Interviewer: The target is a MarR family transcriptional regulator from Pseudonocardiaceae, possibly one domain of it: MTASTLSHRDVEFLKAVADGRVELTASSEPHVYVDGLSCCDQFGARLLIHAGLVRRVPGNGSRIPAKLTDAGRDAIR

The starting binder is a nanobody, numbered sequentially along its chain: EVQLQASGGGLVQAGGSLRLSCAASGRTSSVYGIAWFRQAPGKEREFVTAIHLIVGRTSYTDSVKGRFTISRDNAKNTVYLEMNSLKPEDTAVYYCATPPKLDDDDSYEEKDMDYWGQGTQVTVSS

Folding the sequences together gives this model.
């Protein structure tokens, strides 16, 4: 079992998602954008997505807006 | 390269209690959630309960709510399933499993599990 604690960077990323500042590509290994720019920590962002804290909002285009899941909101409360 | 080891099963009278353990080893940084499934003789394997390892959110199938409690112990890399008020219909082989990723709806579907522990038998006599 991992001692699963979120770093300060992880929490700041999740807050950016909550603020509507994050977009993902449609891939199962999505490329991550923050404020329209490629996120510099793609690996860390993808871990949070795979942990079920972040989801895509349905939509068209190559970059899809992200939202927090209920678990994601719990993680930053 | 994740190994899960379920233990703690046994024979107990109806109304009794048991605690199952699921110990994780190997690449545990990729273990985001642990789910328990059970399979009674002649029946399909069914979801019982699950816990999110980062935020601690839990879910339970309706038939065990209020009787079963799932928890985690990060220091021991172990998830526990405390089973109280056991009924003969709880008789089954219990398995713990983990998916490669979690969905946003807290769904733990059997088809999405990558790693499975060996089962542990729980028998509840009437």
């Amino acid at each position: 079992m991992t001692a699963s604690t979120l770093s300060h960077r992880d929490v700041e990323f999740l807050k950016a998602v909550a603020d509507g500042r994050v977009e993902l590509t449609a891939s199962s290994e999505p490329h991550v954008y923050v404020d329209g720019l490629s996120c510099c920590d793609q690996f860390g962002a993808r871990l949070l997505i795979h942990a079920g804290l972040v989801r895509r909002v349905p939509g068209n285009g190559s970059r899809i807006p992200a939202k927090l899941t209920d678990a994601g909101r719990d993680a930053i409360r | 390269e994740v190994q899960l080891q379920a233990s703690g099963g046994g024979l107990v009278q109806a109304g009794g209690s048991l605690r199952l353990s699921c110990a994780a080893s190997g690449r545990t940084s990729s273990v985001y959630g642990i789910a328990w499934f059970r399979q009674a003789p002649g029946k399909e394997r069914e979801f019982v309960t699950a816990i999110h390892l980062i935020v601690g959110r839990t879910s339970y199938t309706d038939s065990v709510k209020g009787r079963f409690t799932i928890s985690r112990d990060n220091a021991k890399n172990t998830v526990y399933l405390e089973m109280n008020s056991l009924k003969p219909e709880d008789t089954a082989v219990y398995y713990c499993a983990t998916p490669p990723k979690l969905d946003d709806d807290d769904s733990y579907e059997e088809k999405d599990m990558d790693y499975w522990g060996q089962g542990t038998q729980v028998t509840v006599s009437s």

Where do they meet?

Designer: Mainly on the target's helical residues His50, Ala51, Ala71, Asp74 and Ala75, with Leu6, Arg55 and Thr69 nearby. All three binder CDR loops take part. Every structure and binding effect here comes from computation, with nothing measured.

Interviewer: Each candidate is compared with the working design, the best so far. Take Y32H in CDR1, where Tyr32 rests on the target's His50 and Ala51. Where does it stand?

Designer: Level, by prediction, so Tyr32 stays. Histidine holds both contacts and reaches the target's Leu47. The binder's Thr28, Val55 and Asn74 also gain contacts, without net benefit. A smaller aromatic ring seems acceptable.

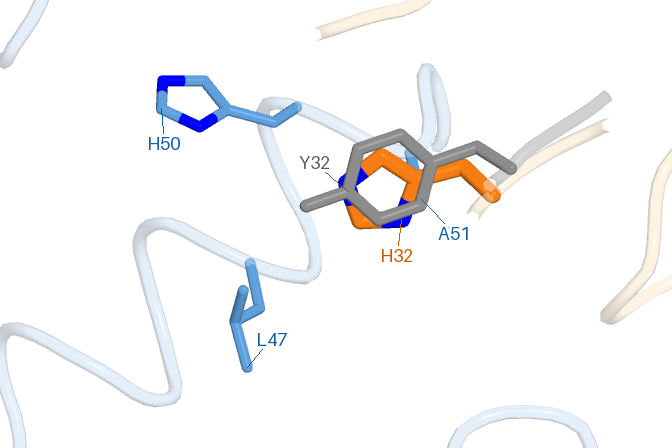
Y32H beside the target's Leu47, His50 and Ala51, with the old side chain gray, the new one orange and target residues blue. These views use one predicted model apiece and draw its polar contacts as dashes; the text goes by what most predictions agree on, which may be fewer bonds.

Interviewer: With Y32S replacing that same tyrosine, does binding go down?

Designer: Yes, predicted binding falls sharply, and no reliable complex emerges. Serine is probably too short to cover the target's His50 and Ala51.

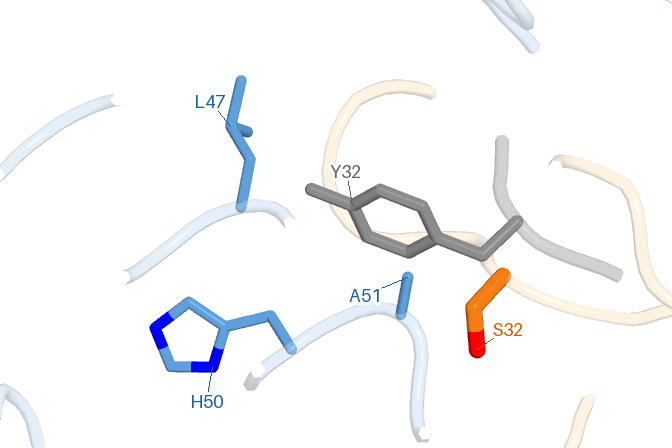
Y32S with the target's Leu47, His50 and Ala51.

Interviewer: In CDR3, Leu102 lies against the target's Ala51 and makes a backbone-to-backbone hydrogen bond with His50. L102S: keep, cut or indifferent?

Designer: Cut; modelled binding is far worse, and the pose becomes uncertain. Serine has the same backbone groups, so the likely loss is leucine's nonpolar cover over Ala51.

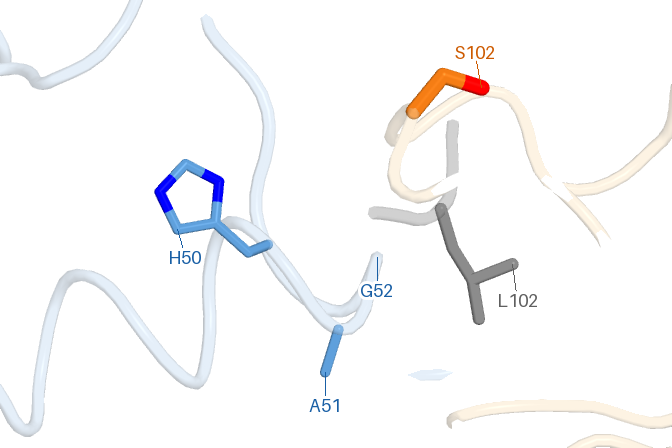
L102S with the target's His50, Ala51 and Gly52.

Interviewer: Y32F removes the hydroxyl from the ring on the target's His50 and Ala51. How does it compare?

Designer: Ahead in the prediction, and it becomes the working design. Phenylalanine retains both contacts and adds the target's Leu47. Histidine reaches Leu47 too, so the advantage may come from a wholly nonpolar ring suiting this patch.

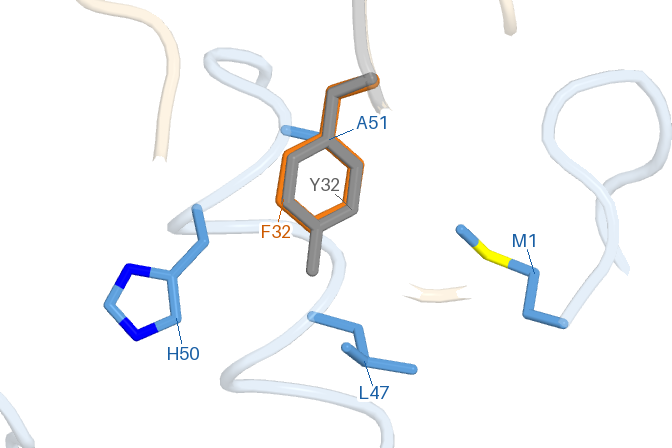
Y32F with the target's Met1, Leu47, His50 and Ala51.

Interviewer: Val55 in CDR2 now touches the target's Ala71, Asp74 and Ala75. Does V55S weaken binding?

Designer: Yes, greatly, according to the prediction, which finds no dependable placement. Alanines leave a shallow, nonpolar stretch of helix that valine's methyl groups presumably fit better than a hydroxyl does.

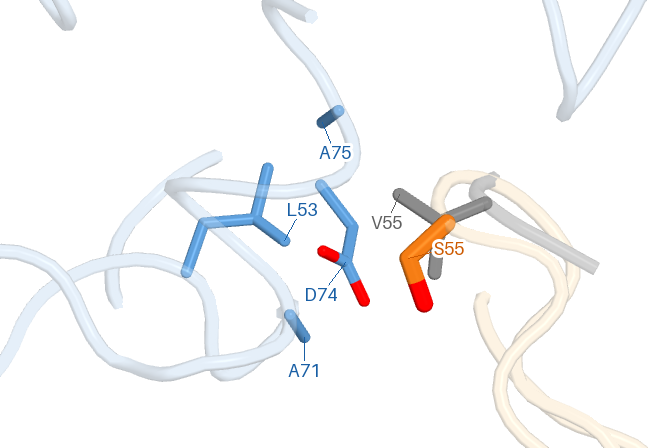
V55S with the target's Leu53, Ala71, Asp74 and Ala75.

Interviewer: Pro100 in CDR3 has no consistent contact with the target. What's your call on P100E?

Designer: Indifferent; computed binding is flat, so proline stays. Glutamate only grazes the target's His50. The binder's Lys101 gains a salt bridge to the target's Glu29, while Ile54 loses the target's Leu53. Those shifts may cancel.

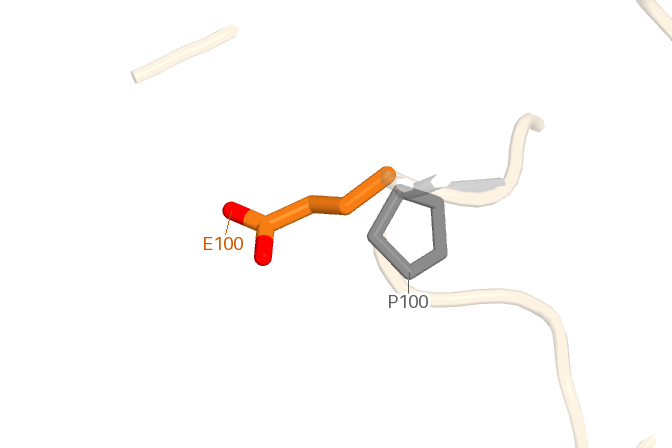
P100E, with no target residue close enough to draw.

Interviewer: Ile54 in CDR2 contacts the target's Met1, Ala3, Leu6 and Leu53, with a backbone hydrogen bond to Ala3. Where does I54V land?

Designer: Behind the working design, as modelled. Valine retains only Leu6, and the hydrogen bond disappears. Isoleucine's extra carbon probably helps it reach across this nonpolar cluster.

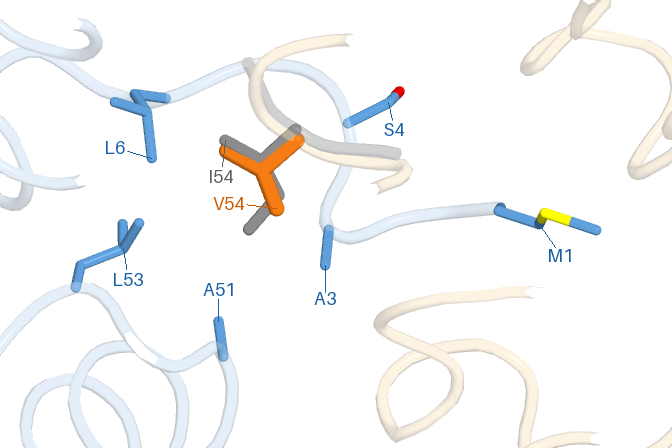
I54V with the target's Met1, Ala3, Leu6 and Leu53.

Interviewer: The binder's own Leu53, also in CDR2, just brushes the target's Ser4. Does binding drop with L53W?

Designer: Yes, it is predicted to drop. Tryptophan settles against Ser4, but the binder's Ile54 loses the target's Leu53, and Asp104 loses its salt bridge to the target's Arg55. The bulky ring may nudge the binder out of position.

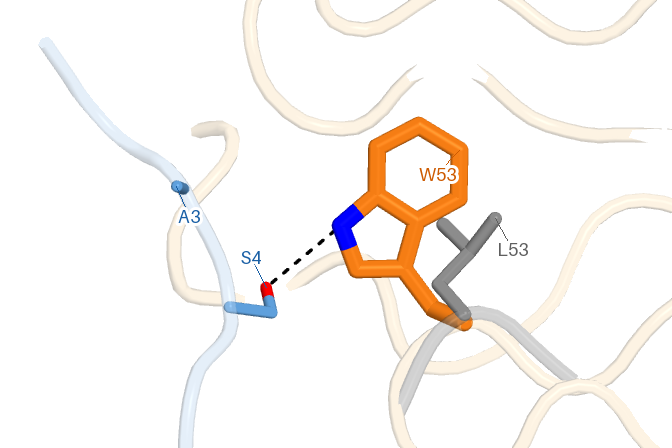
L53W with the target's Ala3 and Ser4.

Interviewer: Back to Val55, on the target's Ala71, Asp74 and Ala75. Keep or cut V55Q?

Designer: Cut; expected binding is much poorer, with no trustworthy pose. Glutamine is longer and polar, likely an awkward match for a close fit against alanines.

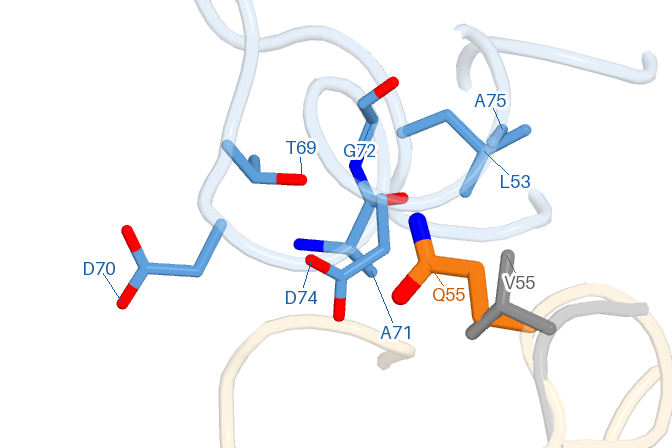
V55Q laid onto the earlier design's pose, with the target's Ala71, Asp74 and Ala75.

Interviewer: And where does I54R stand, replacing the isoleucine among the target's Met1, Ala3, Leu6 and Leu53?

Designer: Far behind in the prediction, which cannot settle on an arrangement. Arginine has reach, but probably forces a charge into nonpolar surroundings.

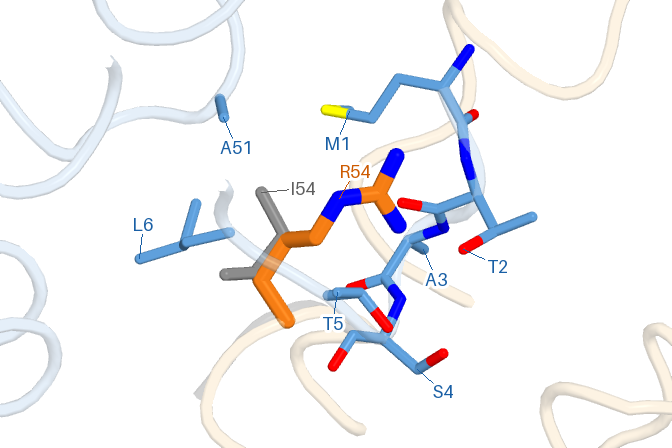
I54R laid onto the earlier design's pose, with the target's Met1, Ala3 and Leu6.

Interviewer: Asp103 in CDR3 only skims the target's Gly52. Does binding go down with D103S?

Designer: No, predicted binding rises substantially, and this is the new working design. Serine still just skims Gly52. The binder's Arg57 gains contact with the target's Asp70, while Ile54 loses the target's Leu53 and Asp104 loses its salt bridge to Arg55. These contacts don't explain the gain. Perhaps removing a charge from a run of aspartates eases repulsion within the loop.

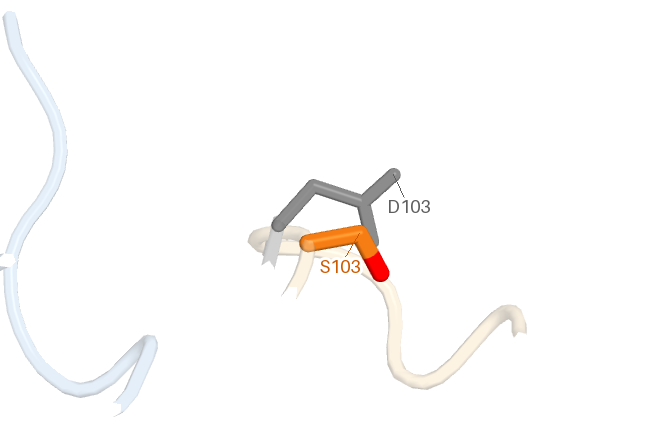
D103S, with no target residue near enough to show.

Interviewer: Arg57 in CDR2 now lies along the target's Asp70 and Ala71 and forms a salt bridge with Asp74. Your verdict on R57P?

Designer: Cut; computed binding worsens severely, leaving no credible pose. Proline removes the positive charge facing those aspartates and constrains the backbone. Either could be responsible.

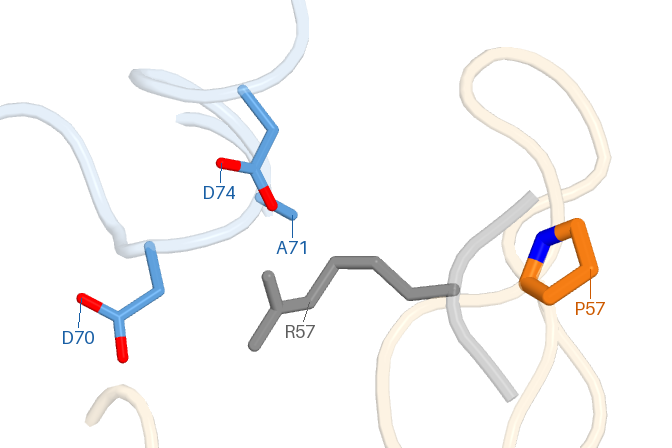
R57P with the target's Asp70, Ala71 and Asp74.

Interviewer: How does L102M compare, given leucine's contact with the target's Ala51 and backbone bond to His50?

Designer: Level, as predicted, so leucine remains. Methionine preserves both interactions, suggesting that another nonpolar side chain of similar size can do the job.

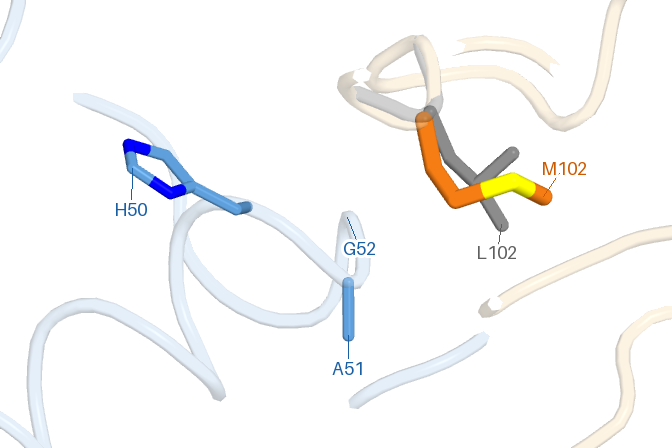
L102M with the target's His50, Ala51 and Gly52.

Interviewer: L102G removes that leucine's side chain altogether. Does binding decline?

Designer: Yes, steeply in the model. The backbone bond to the target's His50 survives, but the Ala51 contact goes. The binder's Asp104 trades packing against the target's Arg55 for a salt bridge with it. Apparently the backbone bond is not enough, though glycine may also loosen the loop.

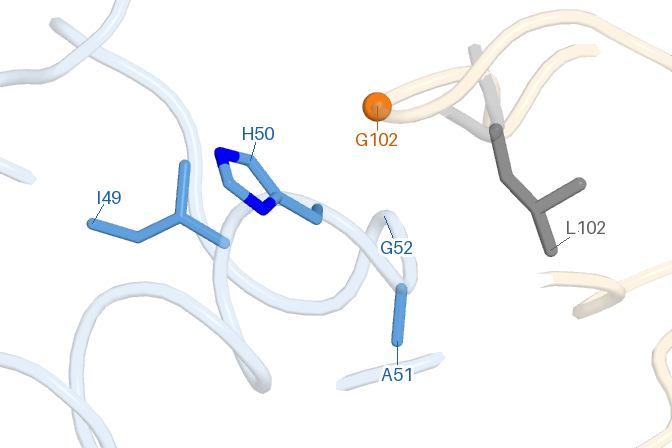
L102G with the target's Ile49, His50, Ala51 and Gly52.

Interviewer: What about L102D, at the same spot over the target's Ala51: keep or cut?

Designer: Cut; predicted binding is far weaker, and the binder's placement is unresolved. Aspartate branches like leucine, but burying its charge against an alanine is probably costly.

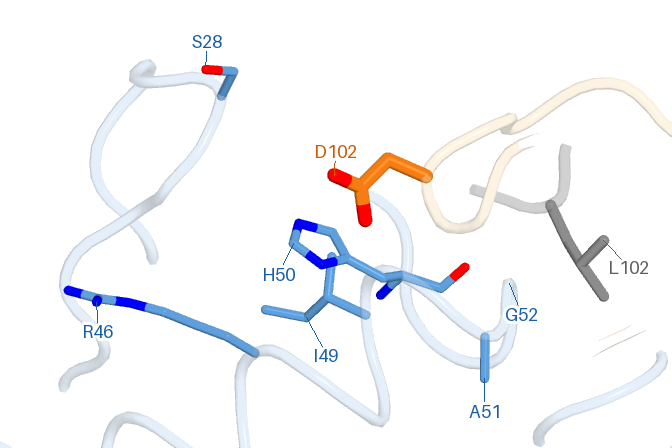
L102D laid onto the earlier design's pose, with the target's His50, Ala51 and Gly52.

Interviewer: Phe32 currently sits on the target's His50 and Ala51. Where does F32R come out?

Designer: Far behind, by computation, without a convincing complex. A flexible, charged side chain seems a poor substitute for a compact ring here.

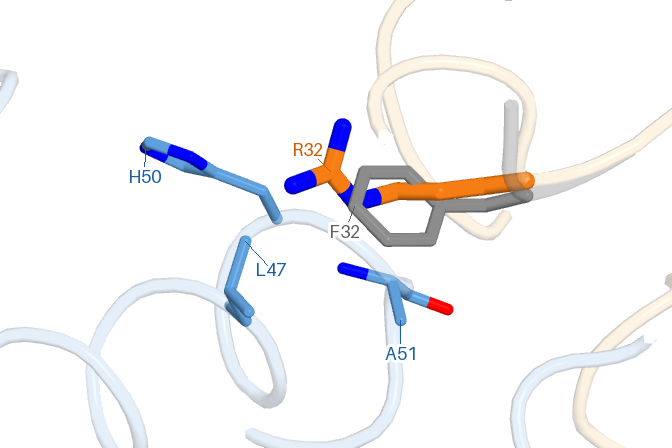
F32R laid onto the earlier design's pose, with the target's Leu47, His50 and Ala51.

Interviewer: Does binding fall if that phenylalanine becomes tryptophan, F32W?

Designer: Yes, the predicted fall is large. Tryptophan touches the target's Ala51 but loses His50. The double ring is probably too big to lie where a single ring does.

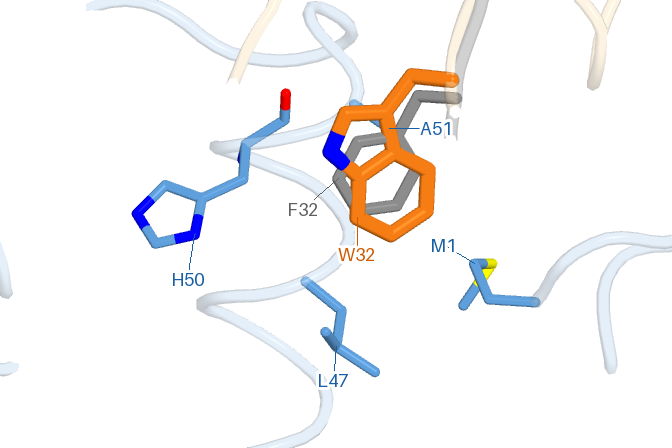
F32W with the target's Met1, Leu47, His50 and Ala51.

Interviewer: In the working design, Val55 rests on the target's Ala71 and Ala75. What's the call on V55G?

Designer: Cut; modelled binding deteriorates badly, and no pose is well supported. Glycine leaves nothing to cover the alanines. Together with serine and glutamine, it suggests a need for compact, nonpolar bulk.

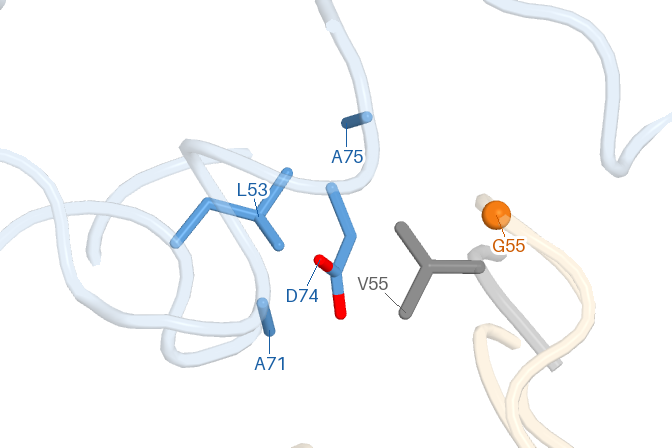
V55G with the target's Leu53, Ala71, Asp74 and Ala75.

Interviewer: Which design is best overall?

Designer: The one carrying Y32F and D103S, predicted to bind far better than the start, with a confidently modelled interface: EVQLQASGGGLVQAGGSLRLSCAASGRTSSVFGIAWFRQAPGKEREFVTAIHLIVGRTSYTDSVKGRFTISRDNAKNTVYLEMNSLKPEDTAVYYCATPPKLSDDDSYEEKDMDYWGQGTQVTVSS

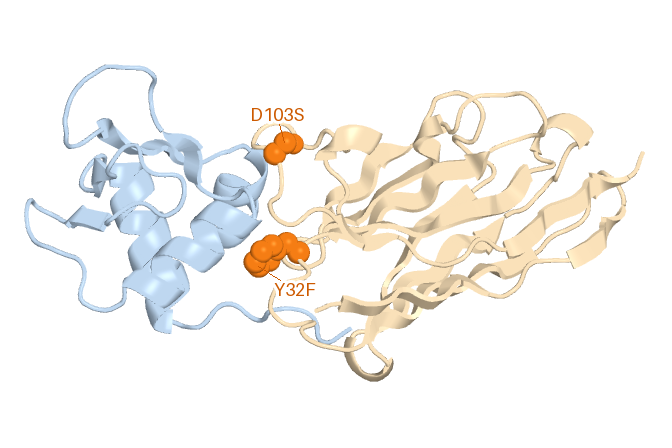
The whole final complex, with the target pale blue, the binder pale orange and the side chains that differ from the start as orange spheres.

Interviewer: So what does this target want from a binder?

Designer: The predictions favor nonpolar side chains of well-matched size. Over the target's His50 and Ala51, they prefer a single aromatic ring at binder position 32, phenylalanine most, and leucine or methionine at 102, with its backbone bond to His50. They favor isoleucine at 54 against the target's Leu6, valine at 55 against Ala71 and Ala75, and arginine at 57 facing Asp70 and Asp74. At 103, on the interface's edge, serine is preferred to aspartate.

The binder's His52 also hydrogen-bonds to the backbone of the target's Ala51, Lys101 rests on His50, and Asp104 on Arg55 and Thr69. The target's Met1 tucks against CDR1, CDR2 and framework residues in the final model. No mutation isolates the value of these contacts.

The predictions argue against stripping down the side chains at binder positions 32, 54, 55 and 102, charges at 32, 54 or 102, polar replacements at 55, tryptophan at 32 or 53, and proline at 57.